# Side-chain swaps in a minibinder against Bangiophyceae profilin

Target, profilin from Bangiophyceae: MSWQVYVDQQLLGSGKVKEAAICSLEGNIWARSAGFEASTEELKKLVATFQHTQDAAQNGLFLGNKKYFFLRSTEDTVYGKWGEDGFVAMQTNICLIVAIFTKPVSAAECATAVGRIVDYLKSAGY

Starting binder: MYEEILEMIEDVKKELKRFDKEQIEDIAEAERQGETSAAMARLAFATASNKDNKARLIFFRDFLKRYADELKAQQ

Structure prediction before any mutation:
Amino acid sequence: MSWQVYVDQQLLGSGKVKEAAICSLEGNIWARSAGFEASTEELKKLVATFQHTQDAAQNGLFLGNKKYFFLRSTEDTVYGKWGEDGFVAMQTNICLIVAIFTKPVSAAECATAVGRIVDYLKSAGY
Amino acid sequence: MYEEILEMIEDVKKELKRFDKEQIEDIAEAERQGETSAAMARLAFATASNKDNKARLIFFRDFLKRYADELKAQQ
Repeated sequence: MSWQVYVDQQLLGSGKVKEAAICSLEGNIWARSAGFEASTEELKKLVATFQHTQDAAQNGLFLGNKKYFFLRSTEDTVYGKWGEDGFVAMQTNICLIVAIFTKPVSAAECATAVGRIVDYLKSAGY
Repeated sequence: MYEEILEMIEDVKKELKRFDKEQIEDIAEAERQGETSAAMARLAFATASNKDNKARLIFFRDFLKRYADELKAQQ
């Protein structure tokens, strides 16, 4: 299954994701929905947040020039919020998955959709 | 912000409850597929992924509860 099929069918097709991308841990996009906007620099900073949260907590996280309020980071998940929109990002050993949600979809529903893909990728060695 | 965090907590609780129903549906689907080796392997992955997703949501819920308490204490 190609990276674009994961975005189109598994993320967008879930109905719980407005926009999404899958990128390398250096922020290089492998696949994205048509409306997903983020620079390599924005994605690289997002990847750094999984290990070091101080900058995100002080300055927020930017995706597509939108400043998301940083909520929380764990080893594998970052949450952010911007008005009615939010994002969930999760990483594997090789990639980052970023999904944008908007009301009435919740952060929890979006995280479930992303987590299913992450769990599958990790089980397959990624 | 406080009211938004409370909303998010309720959203997480709702999603956690859906996993019990999801497990039942996953089992029923494996039965419809004839419980072949492939169907049972898919069920095993779905079951493990449901557990991992629940764990992620529990950590998020607990964080949101602490954050809500801190916001309330500032009033």

All structures, and every verdict on whether a swap helps, harms or preserves binding, are computed rather than measured.

## Step 1: D11Y+F63Q

The prediction is that D11Y+F63Q weakens binding severely. In the starting binder, D11 on helix 1 rests against target S106, and F63 on helix 2 lies against target L71 and R72. The variant cannot be placed reliably on the target, so its contacts are unknown. Neither swap can be blamed alone, and both are dropped.

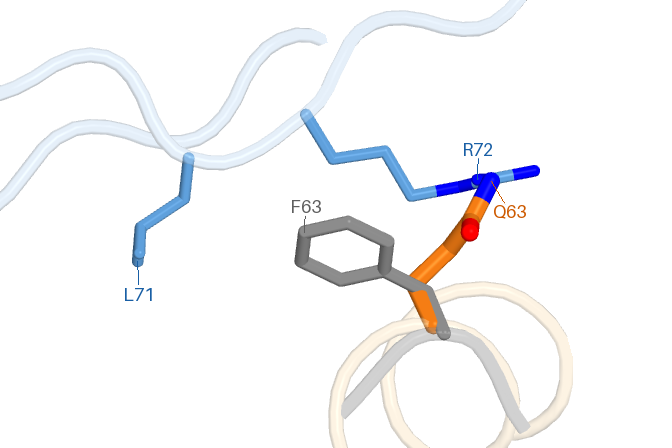
F63Q overlaid on the earlier pose near target L71 and R72, with the old side chain gray, the new one orange and target residues blue. Throughout, dashed lines are the polar contacts of just the one model drawn; the text counts only contacts that most of the models share.

## Step 2: M1V

Carrying M1V, the modelled complex appears less stable than the starting one. The binder's terminal methionine touches target F69, whereas valine finds no lasting partner, probably for lack of reach. A new hydrogen bond from binder N53 to the backbone of target T112 does not compensate, so M1 stays.

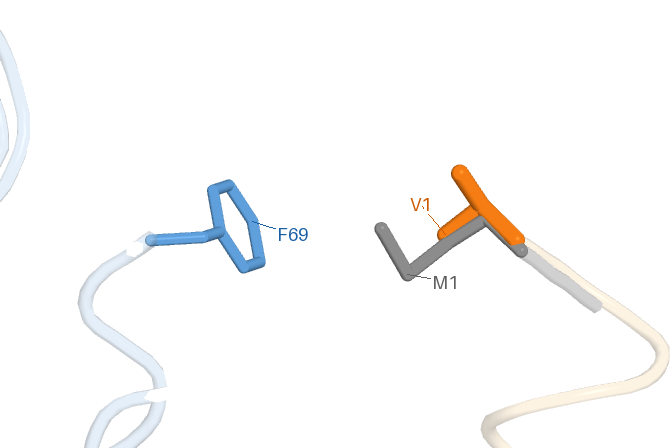
M1V beside target F69.

## Step 3: F60I

Introduced into the binder, F60I lowers predicted affinity. F60 on helix 2 sits against target Y79. Isoleucine still touches Y79 and adds target R72, while binder S49 loses its packing against target D119. A flat aromatic ring may fit the tyrosine better than a branched chain does. F60 is kept.

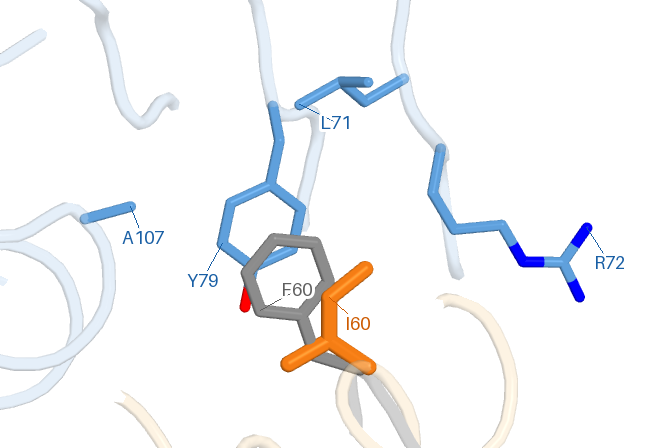
F60I among target L71, R72, Y79 and A107.

## Step 4: E15V+F19M

E15V+F19M is expected to leave binding about unchanged. On helix 1, valine keeps contact with target A108 and E109 and removes a negative charge near the latter, but gives up a hydrogen bond to target T112. Methionine only grazes T112, where F19 made firmer contact.

Elsewhere, binder N53 gains contacts with T112, while binder E22 and S49 let go of target R116 and D119, respectively. Gains and losses may cancel, and neither swap is kept.

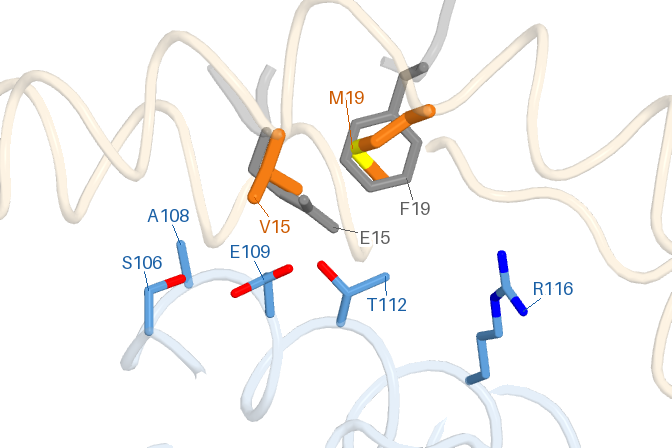
E15V+F19M facing target S106, A108, E109, T112 and R116.

## Step 5: D52S

With D52S, the computed complex appears more stable than the starting one. D52 on helix 2 holds its negative charge close to target D119, and serine replaces that pairing with a hydrogen bond. Removing the short, awkwardly placed acid plausibly helps. Binder N53 also bonds to the backbone of target T112, and binder F60 reaches target R72. This becomes the best design so far.

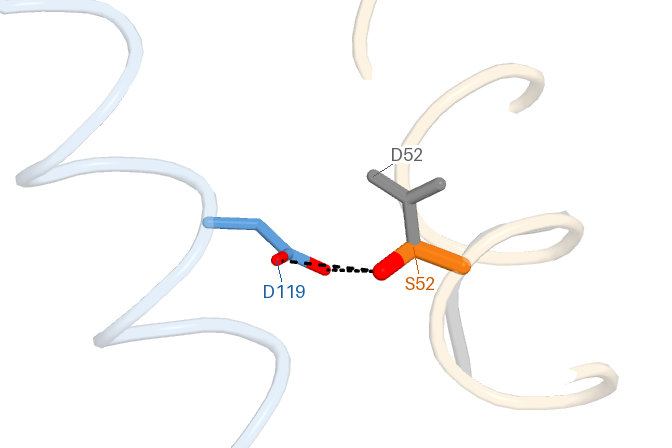
D52S beside target D119.

## Step 6: S52R+R66E

S52R+R66E gives a predicted affinity similar to that of the best design so far. R52 forms a salt bridge with target D119 in place of serine's hydrogen bond. E66, further along helix 2, removes a positive charge near target R72 but finds no steady partner. Both swaps look favorable electrostatically, though binder N53 loses its backbone hydrogen bond, which may offset them. Neither is adopted.

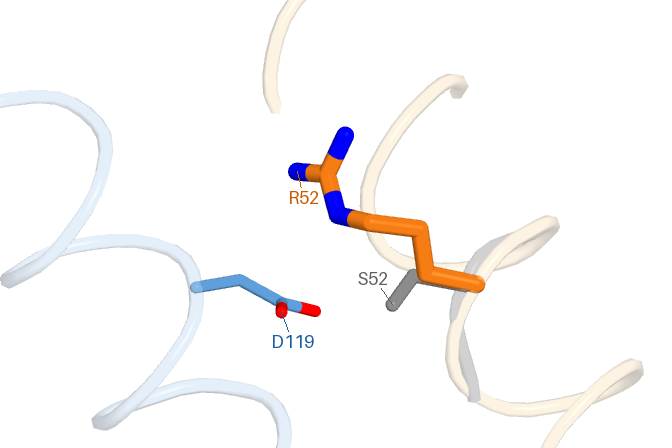
S52R beside target D119.

## Step 7: S52H+F59D

The prediction is that S52H+F59D strengthens binding. Histidine keeps the hydrogen bond to target D119 and also presses against it. On the same helix, F59 lies against target R72 and T74, whereas D59 forms a salt bridge with R72.

Binder M1 and E4 also engage target K81, E4 through a salt bridge, while binder S49, N53 and F60 each shed a contact. The credit cannot be divided between the swaps, and both enter the best design so far.

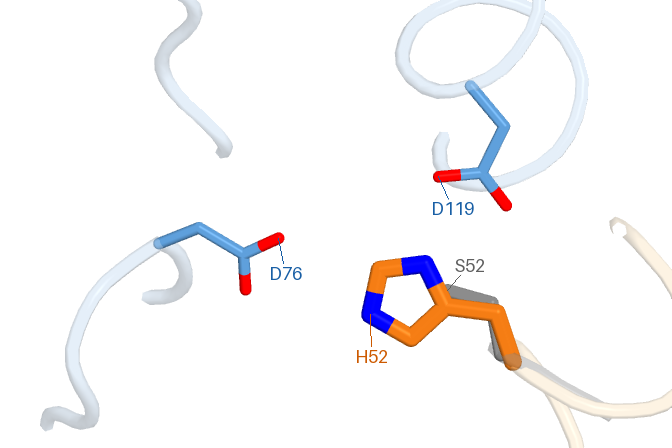
S52H near target D76 and D119.

## Step 8: H52E

Carrying H52E, the modelled complex appears about as stable as the best design so far. Glutamate touches target D119 without histidine's hydrogen bond, and binder S49 regains its packing there. Negative charge at position 52 is therefore tolerated in this setting, perhaps because glutamate is long enough to turn its charge away. H52 stays.

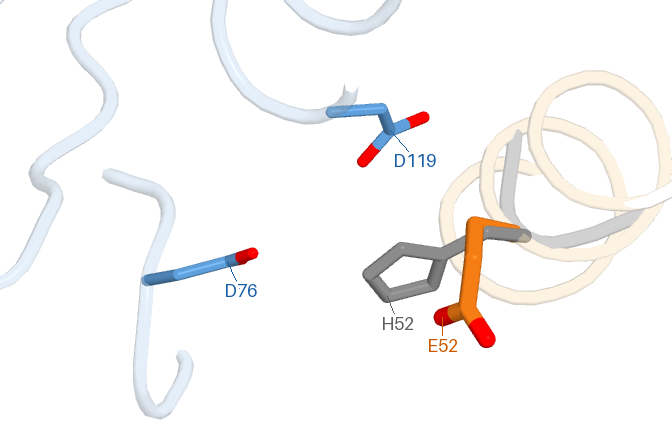
H52E near target D76 and D119.

## Step 9: F63N

Placed in the binder, F63N compromises predicted affinity. The phenylalanine covers target L71 and R72, while asparagine touches and hydrogen-bonds to R72 but leaves L71. Binder M1 and E4 also lose hold of target K81. A small polar group seems a poor substitute for a ring over the nonpolar leucine, so F63 is retained.

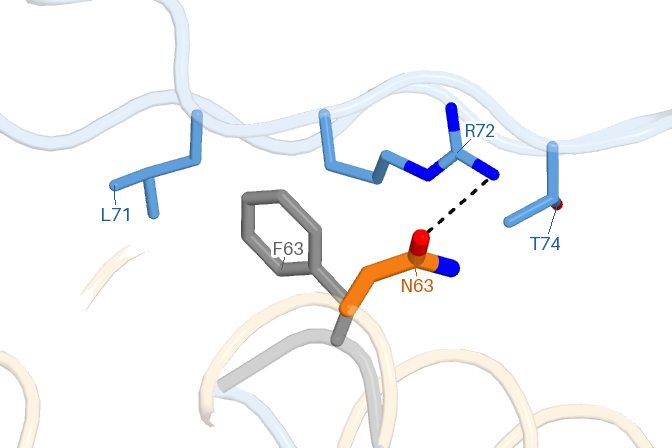
F63N among target L71, R72 and T74.

## Step 10: N53Q+R66E

N53Q+R66E is predicted to make little difference to binding. On helix 2, Q53 keeps asparagine's contact with target G115 and adds a hydrogen bond to the backbone of target T112. E66 again removes a like charge near target R72 without pairing with it. Losses elsewhere, including the salt bridge from binder E22 to target R116, may balance these changes. The pair is set aside.

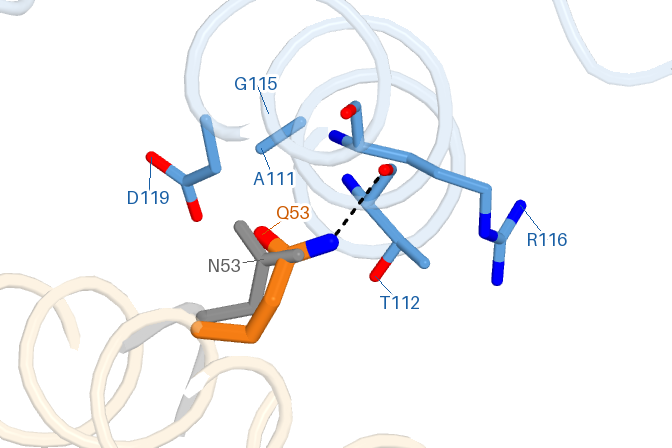
N53Q among target A111, T112, G115, R116 and D119.

## Step 11: F19L

With F19L, the computed complex appears more stable than the best design so far. Both side chains meet target T112 from helix 1, so that contact alone does not explain the gain. The smaller leucine may let nearby residues settle: binder N53 now touches T112 and bonds to its backbone, and binder S49 rests against target D119, although binder V12 leaves target A108. F19L is carried forward.

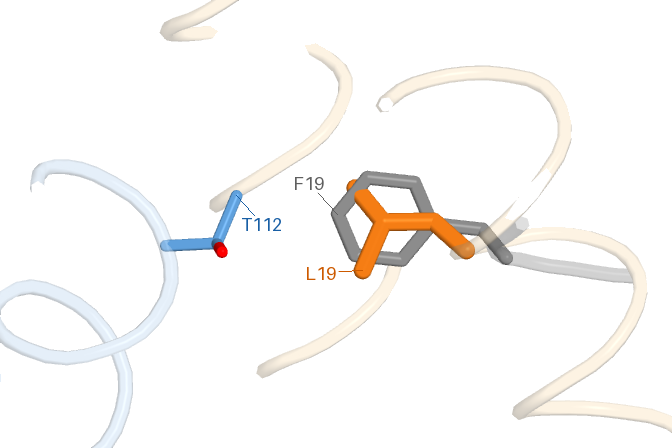
F19L beside target T112.

## Step 12: A46N+H52G

Introduced together, A46N+H52G roughly conserves predicted affinity. On helix 2, A46 hardly reaches target R116, while asparagine hydrogen-bonds to it. Glycine gives up histidine's hydrogen bond and most of its contact with target D119. One swap may compensate for the other, or both may matter little. Neither is kept.

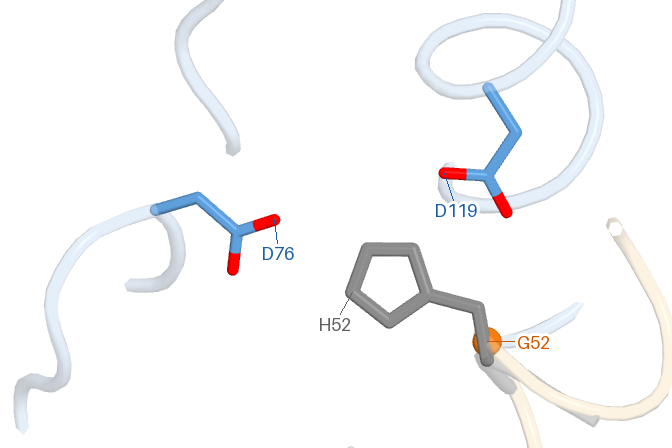
H52G near target D76 and D119.

## Step 13: H52N

The expectation is that H52N leaves binding much as it is. Like histidine, asparagine touches target D119 and hydrogen-bonds to it, which suggests that an amide can do the ring's job. Binder L19 and L57 lose contact with target T112 at no evident cost. H52 remains.

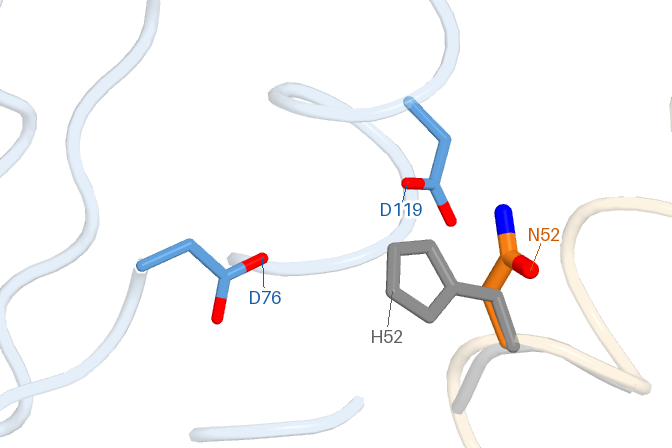
H52N near target D76 and D119.

## Step 14: S49N

Carrying S49N, the modelled complex looks about as stable as the best design so far. S49 on helix 2 touches and hydrogen-bonds to target D119. Asparagine keeps that bond, adds another to the backbone of target G115 and leans on target R116. Binder N53 loses its own contact with G115, so the two may compete for the same patch. S49 stays.

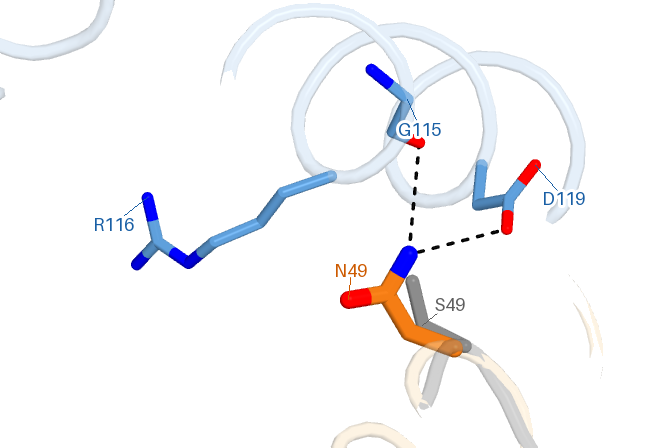
S49N among target G115, R116 and D119.

## Step 15: N53R

N53R yields a predicted affinity that is essentially conserved. Arginine keeps the packing against target T112 and G115 and extends to target R116. However, the hydrogen bond to the T112 backbone goes, as does the one from binder H52 to target D119. Broader contact apparently just makes up for the lost bonds, and N53 is kept.

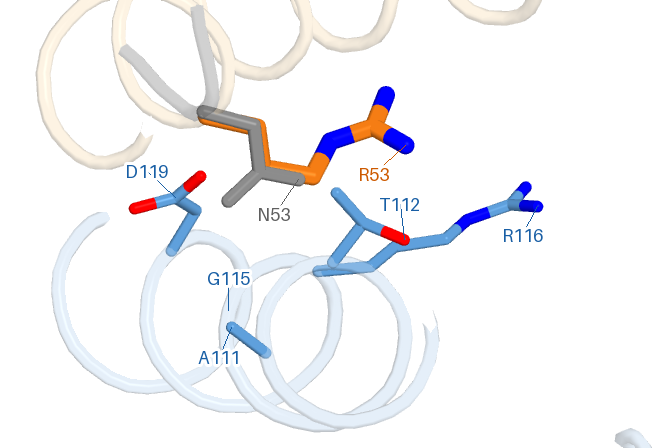
N53R among target A111, T112, G115, R116 and D119.

## Step 16: K14A+F45M

K14A+F45M is predicted to leave binding about level. Binder position 14 on helix 1 has no lasting target contact as lysine or alanine. On helix 2, F45 lies against target D119 and Y120, and methionine keeps only Y120. Some packing at target T112 and the hydrogen bond from binder S49 to D119 also disappear, so the contacts do not explain the even result. Both swaps are dropped.

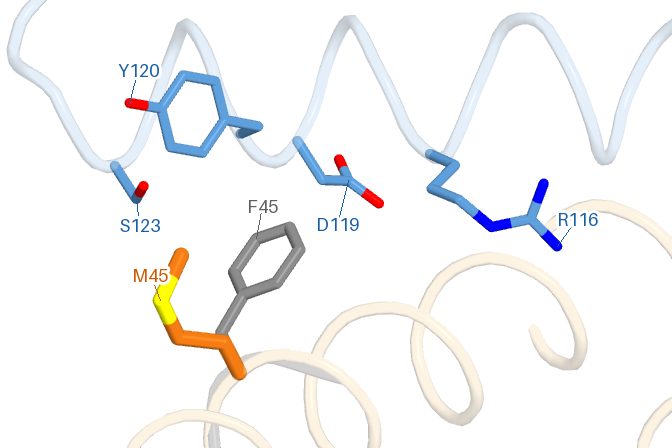
F45M among target R116, D119, Y120 and S123.

## Step 17: F45Q

With F45Q, the computed complex appears about as stable as the best design so far. Glutamine loses the ring's contact with target D119, stays against target Y120 and adds a hydrogen bond to target S123. This position seems not to need an aromatic side chain, but with no gain, F45 stays.

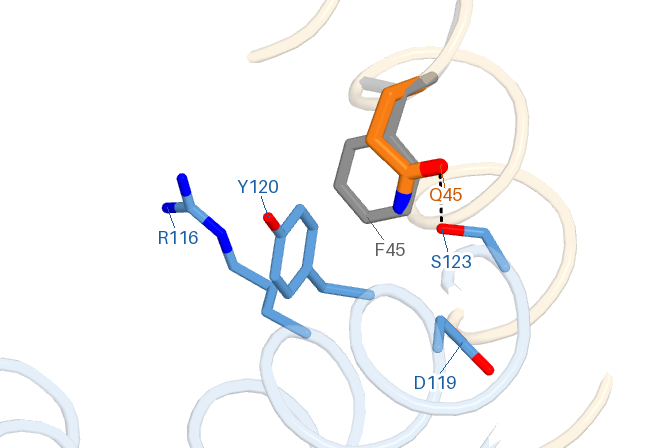
F45Q among target R116, D119, Y120 and S123.

## The best design overall

The top-ranked variant is the one from step 11. It carries F19L+D52H+F59D relative to the start and is predicted to bind far better, with a confidently modelled interface.

Final binder: MYEEILEMIEDVKKELKRLDKEQIEDIAEAERQGETSAAMARLAFATASNKHNKARLIDFRDFLKRYADELKAQQ

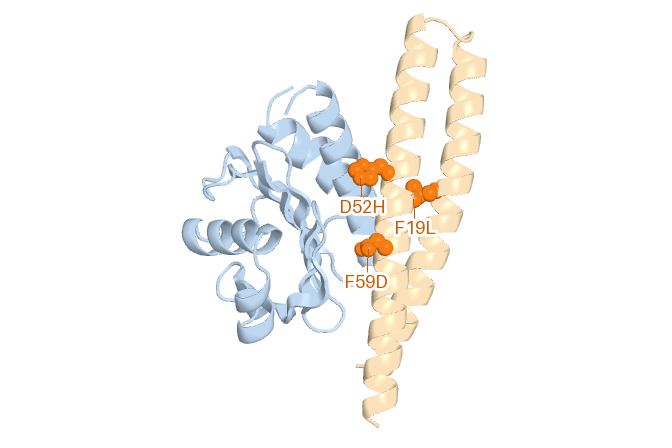
The whole final complex, with the target pale blue, the binder pale orange and side chains that differ from the start as orange spheres.

## What this target wants from a binder

The predictions favor aromatic rings at binder positions 60 and 63, over the target strands bearing L71, R72 and Y79. Methionine is preferred to valine at position 1. An aspartate at 59 pairs with target R72, although its benefit is seen only together with S52H.

Along the target helix, they favor leucine over phenylalanine at binder position 19, against target T112. Position 52 does well with a hydrogen-bonding partner for target D119, such as histidine or asparagine, though that bond is not essential. Binder S49 and N53 add polar contacts and accept the larger polar residues tried, while position 45 takes phenylalanine, methionine or glutamine against target Y120. Binder R56 forms salt bridges with target D76 and D119, and binder E4 with target K81, but neither is tested by a swap.

The predictions argue against aspartate at 52, isoleucine at 60 and a small polar side chain at 63, and most strongly against D11Y+F63Q. They also give little reason to add a hydrogen bond or salt bridge where it displaces an existing contact.